A tryptophan in a surface loop was the most distinctive residue of this binding site, which also held two neighboring methionines and several acidic side chains. The target was a bacterial immunity MXAN-0049 protein domain-containing protein. The structures were modeled, so every binding effect here is a prediction, not a measurement.

Target sequence: MISTPGVYIPLGSDGYELCHPVDPADFERIDVLINGTTRQANWKPIQMQMIREDEGKKLLPSDSPWLGSNALIFRSSVLDVLGALLQQYGEVLPLSCPGVDLWIYNPTNVIDALDESSSSVLRFDNGRIMMIERYAFRPNIIAENEIFKIPSLRVSPTFVSHRFVERWKKSGLTGLEFKKVWTAQKF

Starting minibinder, 89 residues: MSNNAKQALKLLRKFVEESGNKKLLKLVEKIEEQVEIIDKGGLGEEEVEEHKNIIRQFLAEIYRIATFFSPKLANIIQIVRVLLDELRD

Folding the sequences together gives this model.
């Protein structure tokens, strides 16, 4: 069966490592920094810590320790397999984490791909978008893009194509699952 | 507090209630107490900003807790971000 094209959001695999900033204020700071604007020229690595236990249960090693869908974190294993593709769509920026080489991904491919009228959108009283409950996309804008963000949200998820999901799965890399958030309608 | 911030806070409460997480709900209640203090008036600009900083600290804790339960609590993380934006002005 041929898979229907779609748009996906990466999710952290249950039971795998997480990676959090050491300073709690840096959760918000990362959201501001990893926003599609180029950062490489002035980038200073953020101090991170690995989370390897959850309430006494050990978490599995992850190639992509989880922080959030907007700000993917990669070990060298991901860069060895997907680095060229990742650099085509964004910046791979070093983090500081004791004993572990980690990078945070800043997709710079910000495209106006949201089909707002077909999406389910929660708005403030003044009409500004508060959140998107259900995504719909403009397939002509997505085109062949494998990784993108949308300007409609200040903190956009990292959207990926079906092809990216297939690349990830074929690689045998751990730590990410993918939720399909939209399927192009057949005519 | 701005109308947008209060709208975002109402949605945050709704999502936290739907999650069933009592620790998160207590944090929302603490935020709401701070909003009431600001909204009663009679405070100078510096005092209002101090109360907003207390709200930011509670939101950061909600964010940290919700990250452990992602993706199940992704909507909570999203609305915390929205509320933090509205607190800036």
């Amino acid at each position: 069966m041929i898979s229907t094209p779609g748009v996906y959001i990466p999710l952290g695999s249950d039971g795998y490592e997480l990676c959090h900033p050491v300073d709690p204020a840096d959760f918000e700071r990362i959201d501001v920094l990893i926003n599609g604007t180029t950062r490489q020229a002035n980038w200073k690595p953020i101090q991170m810590q690995m989370i390897r236990e959850d309430e006494g249960k050990k978490l599995l090693p992850s190639d992509s320790p989880w922080l959030g869908s907007n700000a993917l974190i990669f070990r060298s294993s991901v860069l060895d397999v997907l680095g060229a593709l990742l650099q085509q769509y964004g910046e791979v920026l070093p983090l500081s984490c004791p004993g572990v080489d980690l990078w945070i991904y800043n997709p710079t491919n910000v495209i106006d791909a949201l089909d707002e009228s077909s999406s389910s959108v929660l708005r403030f009283d003044n009409g500004r978008i508060m959140m998107i409950e259900r995504y719909a996309f403009r397939p002509n804008i997505i085109a062949e893009n494998e990784i993108f963000k949308i300007p409609s949200l200040r903190v956009s998820p990292t959207f990926v194509s079906h092809r990216f999901v297939e690349r990830w799965k074929k690689s045998g890399l751990t730590g990410l699952e993918f939720k399909k958030v939209w399927t192009a309608q057949k005519f | 507090m701005s109308n947008n911030a209060k709208q975002a806070l109402k949605l945050l409460r709704k999502f936290v209630e739907e999650s069933g997480n009592k620790k998160l709900l207590k944090l929302v209640e603490k935020i709401e107490e701070q909003v009431e203090i600001i909204d009663k008036g009679g405070l100078g600009e510096e005092e209002v900003e101090e109360h907003k900083n207390i709200i930011r600290q509670f939101l950061a804790e909600i964010y940290r807790i919700a990250t452990f339960f992602s993706p199940k609590l992704a909507n909570i993380i999203q609305i915390v971000r929205v509320l933090l934006d509205e607190l800036r002005d």

The binder began with three helices on the target. Helix 1 lay against the target's L122, F124, D125 and M131, and helix 3 against H20, F27, D31 and I51. The following loop reached the target's L11 and the tryptophan, W66. Helix 4 covered F124, M130 and M131 and formed salt bridges with E28, D31, R128 and R154. Each trial mutated the current lead, the best design up to that point.

## Trial 1: F15I+E86Y

After F15I+E86Y, the binder was predicted to hold the target more loosely than the starting design did. F15 in helix 1 had rested on the target's M131, whereas the shorter isoleucine found no stable partner. In helix 4, Y86 still met the target's F124 but gave up the glutamate's salt bridge to R128. Either loss could have contributed, as could contact shifts elsewhere, and neither mutation was kept.

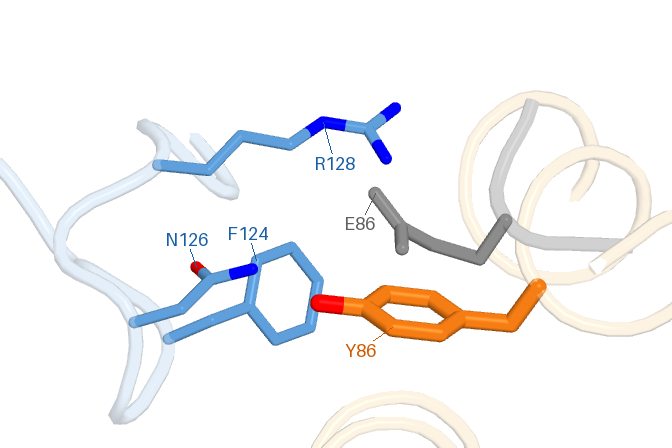
E86Y beside target residues F124, N126 and R128, with the old side chain gray, the new one orange and the target's residues blue. The close-ups each come from a single predicted structure, whose polar contacts are dashed; the text follows the consensus of the predictions, so the two can differ.

## Trial 2: A8R+R81L

Benchmarked against the current lead, A8R+R81L ranked far lower for predicted binding and was dropped. A8 in helix 1 had only grazed the target's F124 and M130, while R81 in helix 4 had paired with D31 and hydrogen-bonded to the target's N70. The variant could not be placed reliably, so its contacts were unknown. A long, charged arginine may have fitted poorly beside those nonpolar residues, but the two effects could not be separated.

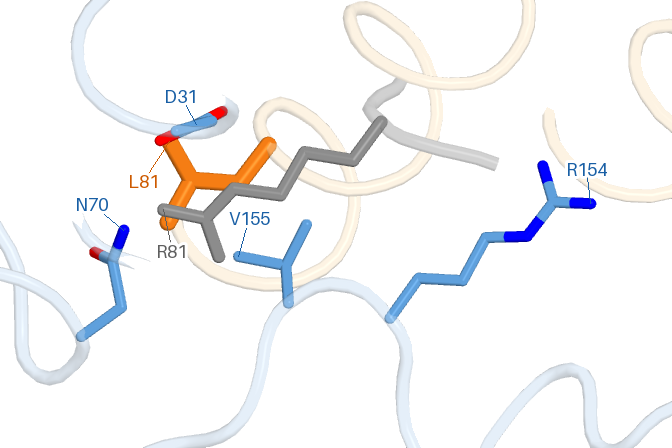
R81L with target residues D31, N70, R154 and V155.

## Trial 3: R64A+F68Y

In silico, the affinity of R64A+F68Y was on par with the current lead. In helix 3, alanine still touched the target's F27, suggesting that this contact did not need a full arginine. Y68 retained the target's H20 and I51, added L18, and hydrogen-bonded to D54 and the E53 backbone. Such bonds replace bonds to water, which may explain the absence of a net gain. The pair was set aside.

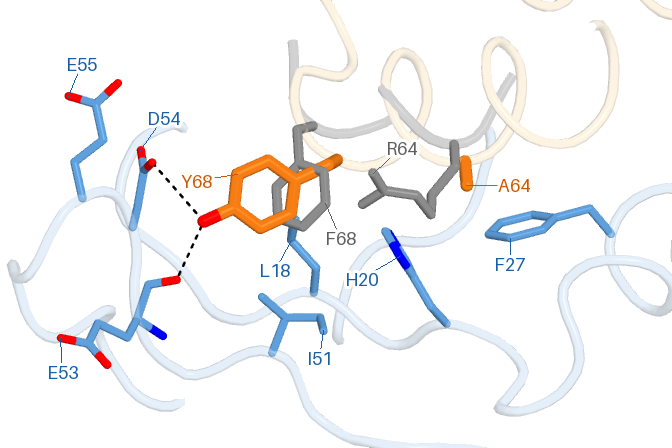
R64A+F68Y among target residues L18, H20, F27, I51, E53 and D54.

## Trial 4: F69K

With F69K, the modeled binder gripped the target more tightly than the current lead did. This loop phenylalanine had made no lasting contact, and lysine only brushed the target's E55. A positive charge plausibly suited that acidic neighborhood better than an unused aromatic ring. Nearby, the binder's F68 gained packing against the target's L18, and S70 against W66. F69K was carried forward.

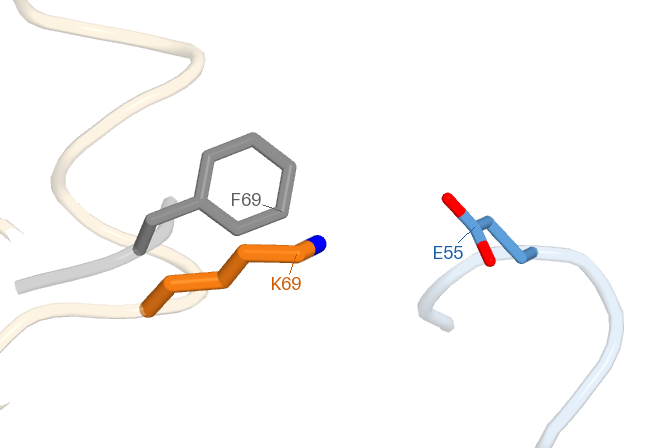
F69K and the target's E55.

## Trial 5: R56N+R81H

R56N+R81H ranked above the current lead for predicted binding, and both mutations were kept. In helix 3, N56 surrendered a salt bridge to the target's E28. In helix 4, H81 exchanged the salt bridge with D31 for a hydrogen bond, while preserving the bond to the target's N70 and packing against V155. The binder's S70 also gained a hydrogen bond to the G12 backbone. Compact histidine may have served these partners with less flexibility to lose, although neither mutation was tested alone.

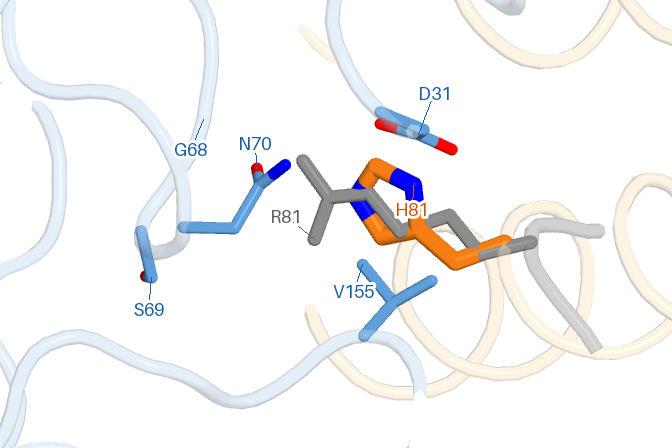
R81H near target residues D31, N70 and V155.

## Trial 6: A60M+S70N

The computed affinity of A60M+S70N roughly matched that of the current lead, which stayed in place. A60 in helix 3 had touched only the target's P24, and methionine extended to A25, F27 and E28. In the loop, asparagine lay against the target's L11 and W66 but lacked serine's hydrogen bonds to G12 and W66. H81 also lost its bond to the target's N70. Added packing and lost hydrogen bonds may have canceled out.

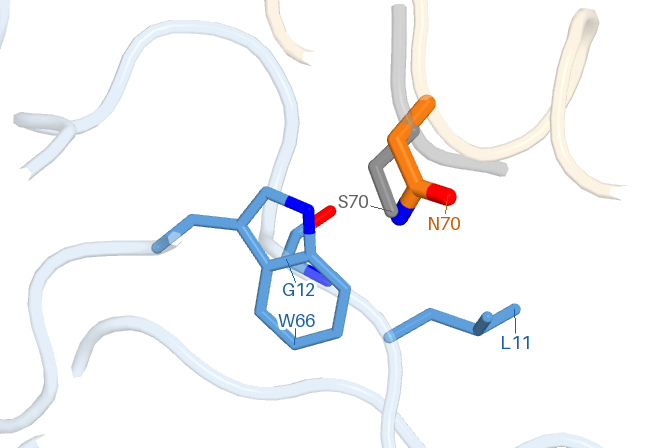
S70N beside target residues L11, G12 and W66.

## Trial 7: S70P+L84F

After S70P+L84F, the binder was expected to hold on more tightly than the current lead. Proline replaced serine's hydrogen bonds with packing against the target's G12, D14 and W66, although neighboring P71 left the target's L11. In helix 4, F84 kept leucine's contact with E28 and also reached the target's F27, as A60 now did. A stiffer loop, fuller coverage of F27, or both could explain the gain. The pair was carried forward.

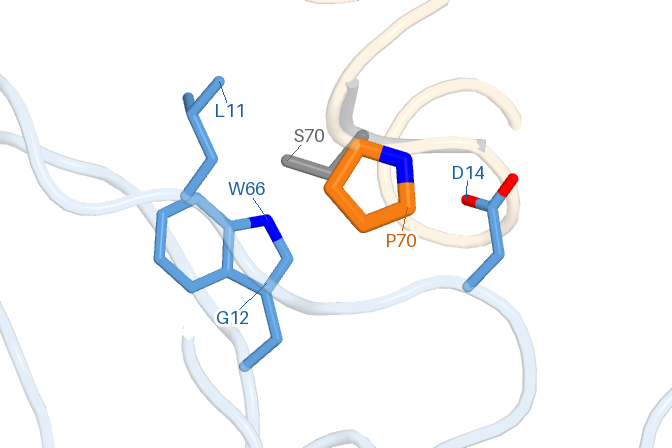
S70P with target residues L11, G12, D14 and W66.

## Trial 8: I79Q

Set against the current lead, I79Q ranked about equally for predicted binding and was not retained. Isoleucine in helix 4 had leaned on the target's M130, whereas polar glutamine only skimmed M130 and M131. That packing apparently contributed little.

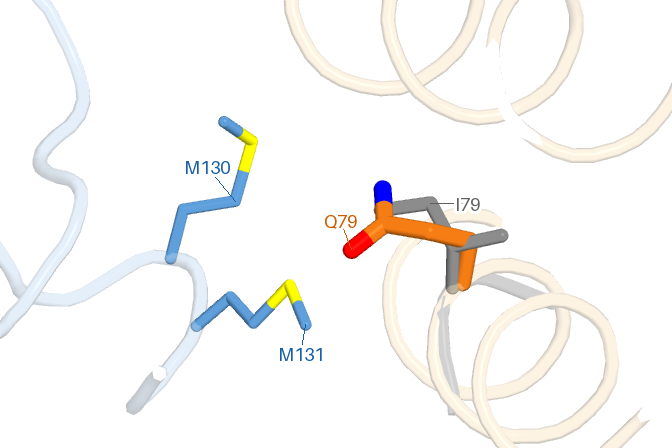
I79Q next to the target's M130 and M131.

## Trial 9: A74F

A74F left the computed affinity level with the current lead. Alanine in helix 4 had scarcely reached the target's L11, while phenylalanine settled against both I9 and L11. In the binder's loop, P71 regained the target's L11 as P70 lost D14. The contacts did not explain why extra nonpolar packing brought no benefit, and alanine stayed.

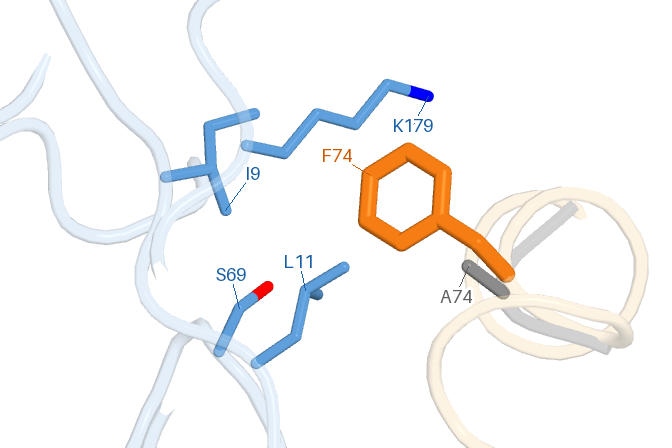
A74F near target residues I9 and L11.

## Trial 10: F68Y

With F68Y alone, the binder was predicted to hold about as tightly as the current lead. Either ring sat against the target's L18, H20, I51 and D54, and the hydrogen bonds of trial 3 did not reappear. Together, the two trials suggested that the ring mattered more than the hydroxyl. F68 remained.

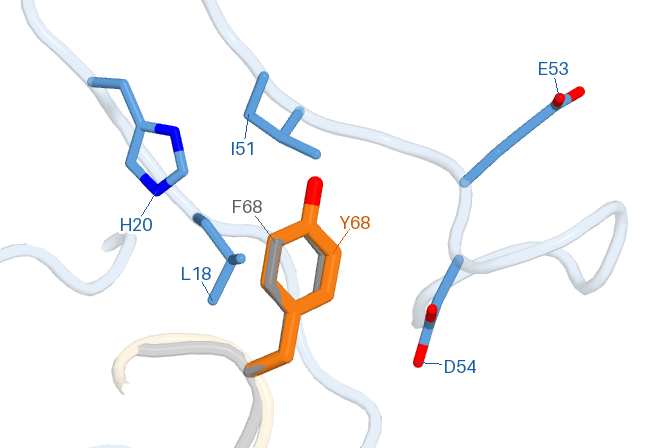
F68Y among target residues L18, H20, I51 and D54.

## Trial 11: E86V

E86V ranked alongside the current lead for predicted binding and was not adopted. Valine preserved contact with the target's F124 but could not pair with R128. The binder's D85 took up that salt bridge, and V82 gained contact with M130, possibly compensating. In hindsight, this made F15I a likelier cause of the decline in trial 1, though tyrosine's bulk remained a possibility.

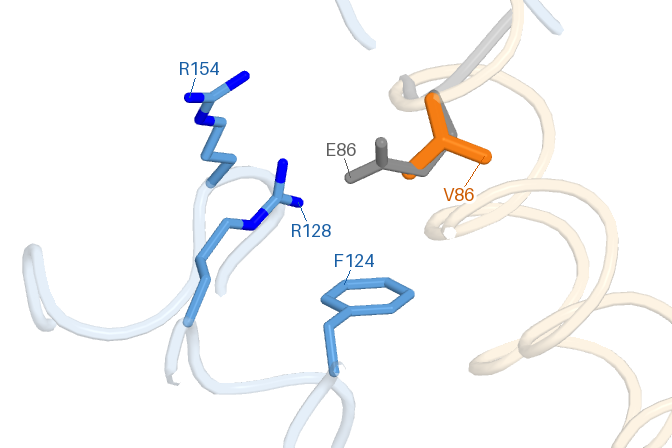
E86V with target residues F124, R128 and R154.

## Trial 12: E86S+R88K

In the models, E86S+R88K had much the same affinity as the current lead, which was retained. Small S86 almost lost touch with the target's F124 and made no bridge to R128, while V82 again picked up M130. Farther along helix 4, K88 maintained the salt bridge to the target's E28 but not the packing against V32. Either positive side chain seemed adequate there.

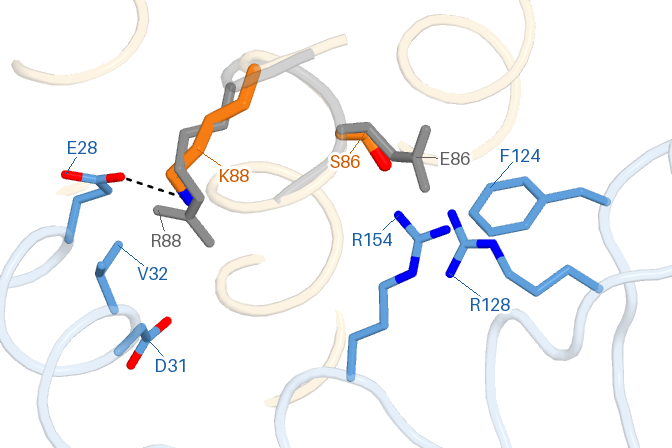
E86S+R88K beside target residues E28, V32, F124 and R128.

## Trial 13: N75L+H81L

After N75L+H81L, the predicted grip was about as tight as that of the current lead. Position 75 in helix 4 remained at the fringe of the target's M131. L81 fitted against the target's D31, N70 and V155 without histidine's hydrogen bonds, and R88 gained a possibly offsetting salt bridge to D31. Tolerance of leucine here pointed toward A8R as the problem in trial 2, although the background differed. Neither mutation was kept.

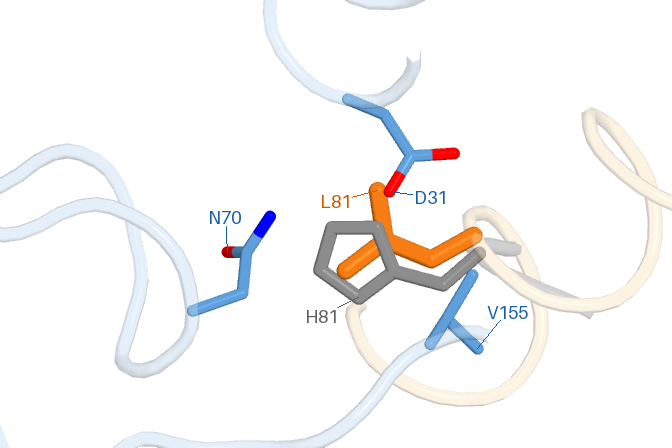
H81L near target residues D31, N70 and V155.

## Trial 14: R64Q+N75L

Compared with the current lead, R64Q+N75L earned a similar rank for predicted binding and was set aside. Glutamine stayed on the target's F27 and added H20, while L75 again hardly met M131. As in trial 3, position 64 did not appear to need a charge.

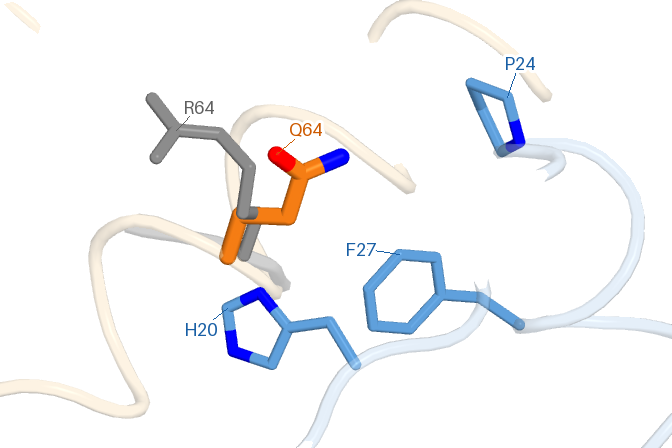
R64Q with target residues H20, P24 and F27.

## Trial 15: R64L+T67W

In silico, the affinity of R64L+T67W fell far below that of the current lead, and the pair was dropped. In helix 3, L64 touched the target's H20 instead of F27. W67 retained the target's W66 and reached G12 and L18, but lost threonine's hydrogen bond to H20. More distant contacts with the target's P24, L122 and D125 vanished as others formed. The bulky indole may have displaced the binder, though R64L could have shared responsibility.

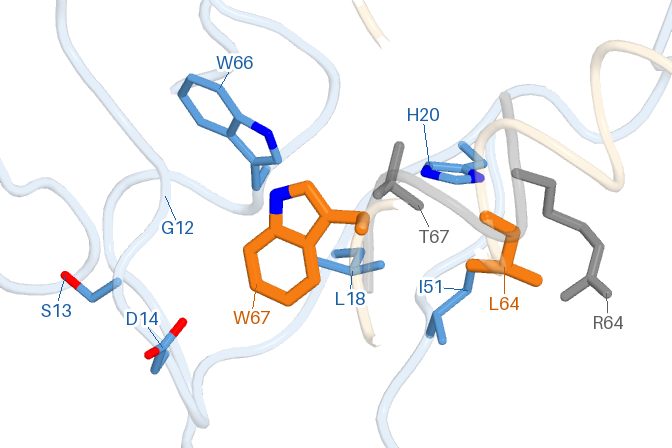
R64L+T67W among target residues G12, L18, H20 and W66.

## Trial 16: I79V+D85L

With I79V+D85L, the modeled binder held on about as firmly as the current lead. In helix 4, the shorter V79 withdrew from the target's M130. L85 lost the salt bridge to R154 but lay against both R154 and V155, while the binder's E86 paired with R154 instead. Mirroring trial 11, the adjacent acids seemed able to cover for each other. Neither mutation was carried forward.

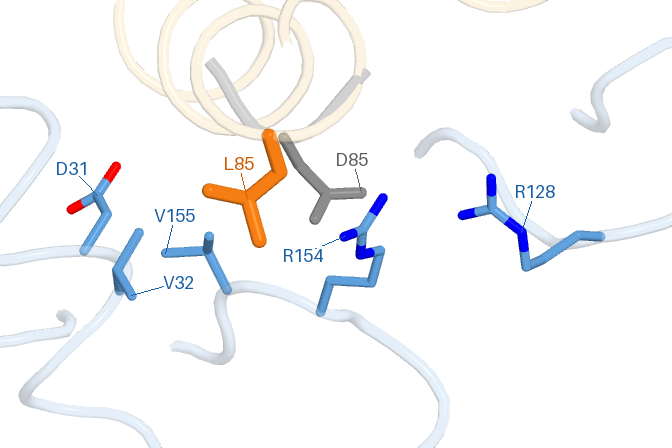
D85L beside target residues R128, R154 and V155.

## What the target wanted

The best design carried R56N+F69K+S70P+R81H+L84F. It ranked far above the start for predicted binding, and its interface was modeled with confidence.

Final sequence: MSNNAKQALKLLRKFVEESGNKKLLKLVEKIEEQVEIIDKGGLGEEEVEEHKNIINQFLAEIYRIATFKPPKLANIIQIVHVLFDELRD

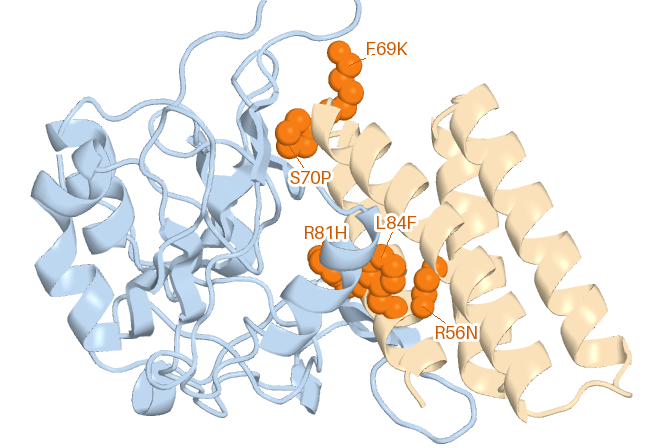
The whole final complex, with the target pale blue, the binder pale orange and side chains that differ from the start as orange spheres.

The predictions favored a helix 3 with compact, polar T67 beside the target's H20 and W66, and an aromatic ring at 68 against L18, H20 and I51. The binder's A60, Y63, R64 and F84 together covered the target's F27. In the loop, lysine was preferred to phenylalanine at 69, near the target's E55. Proline at 70 against W66, phenylalanine at 84, histidine at 81 against D31 and asparagine at 56 were favored too, each as part of a pair.

In helix 1, F15 covered the target's M131, and the polar N3 and Q7, never varied, hydrogen-bonded to D125. Helix 4 offered a positive residue at 88 to the target's E28, and acids at 85 and 86 to R154 and R128, though either acid could be replaced. Changes at 74, 75 and 79 made little difference.

The predictions argued against A8R+R81L and R64L+T67W, both of which put a large side chain in place of a small one, and less strongly against F15I+E86Y. Overall, they favored side chains that fitted the available space over simply adding bulk or salt bridges.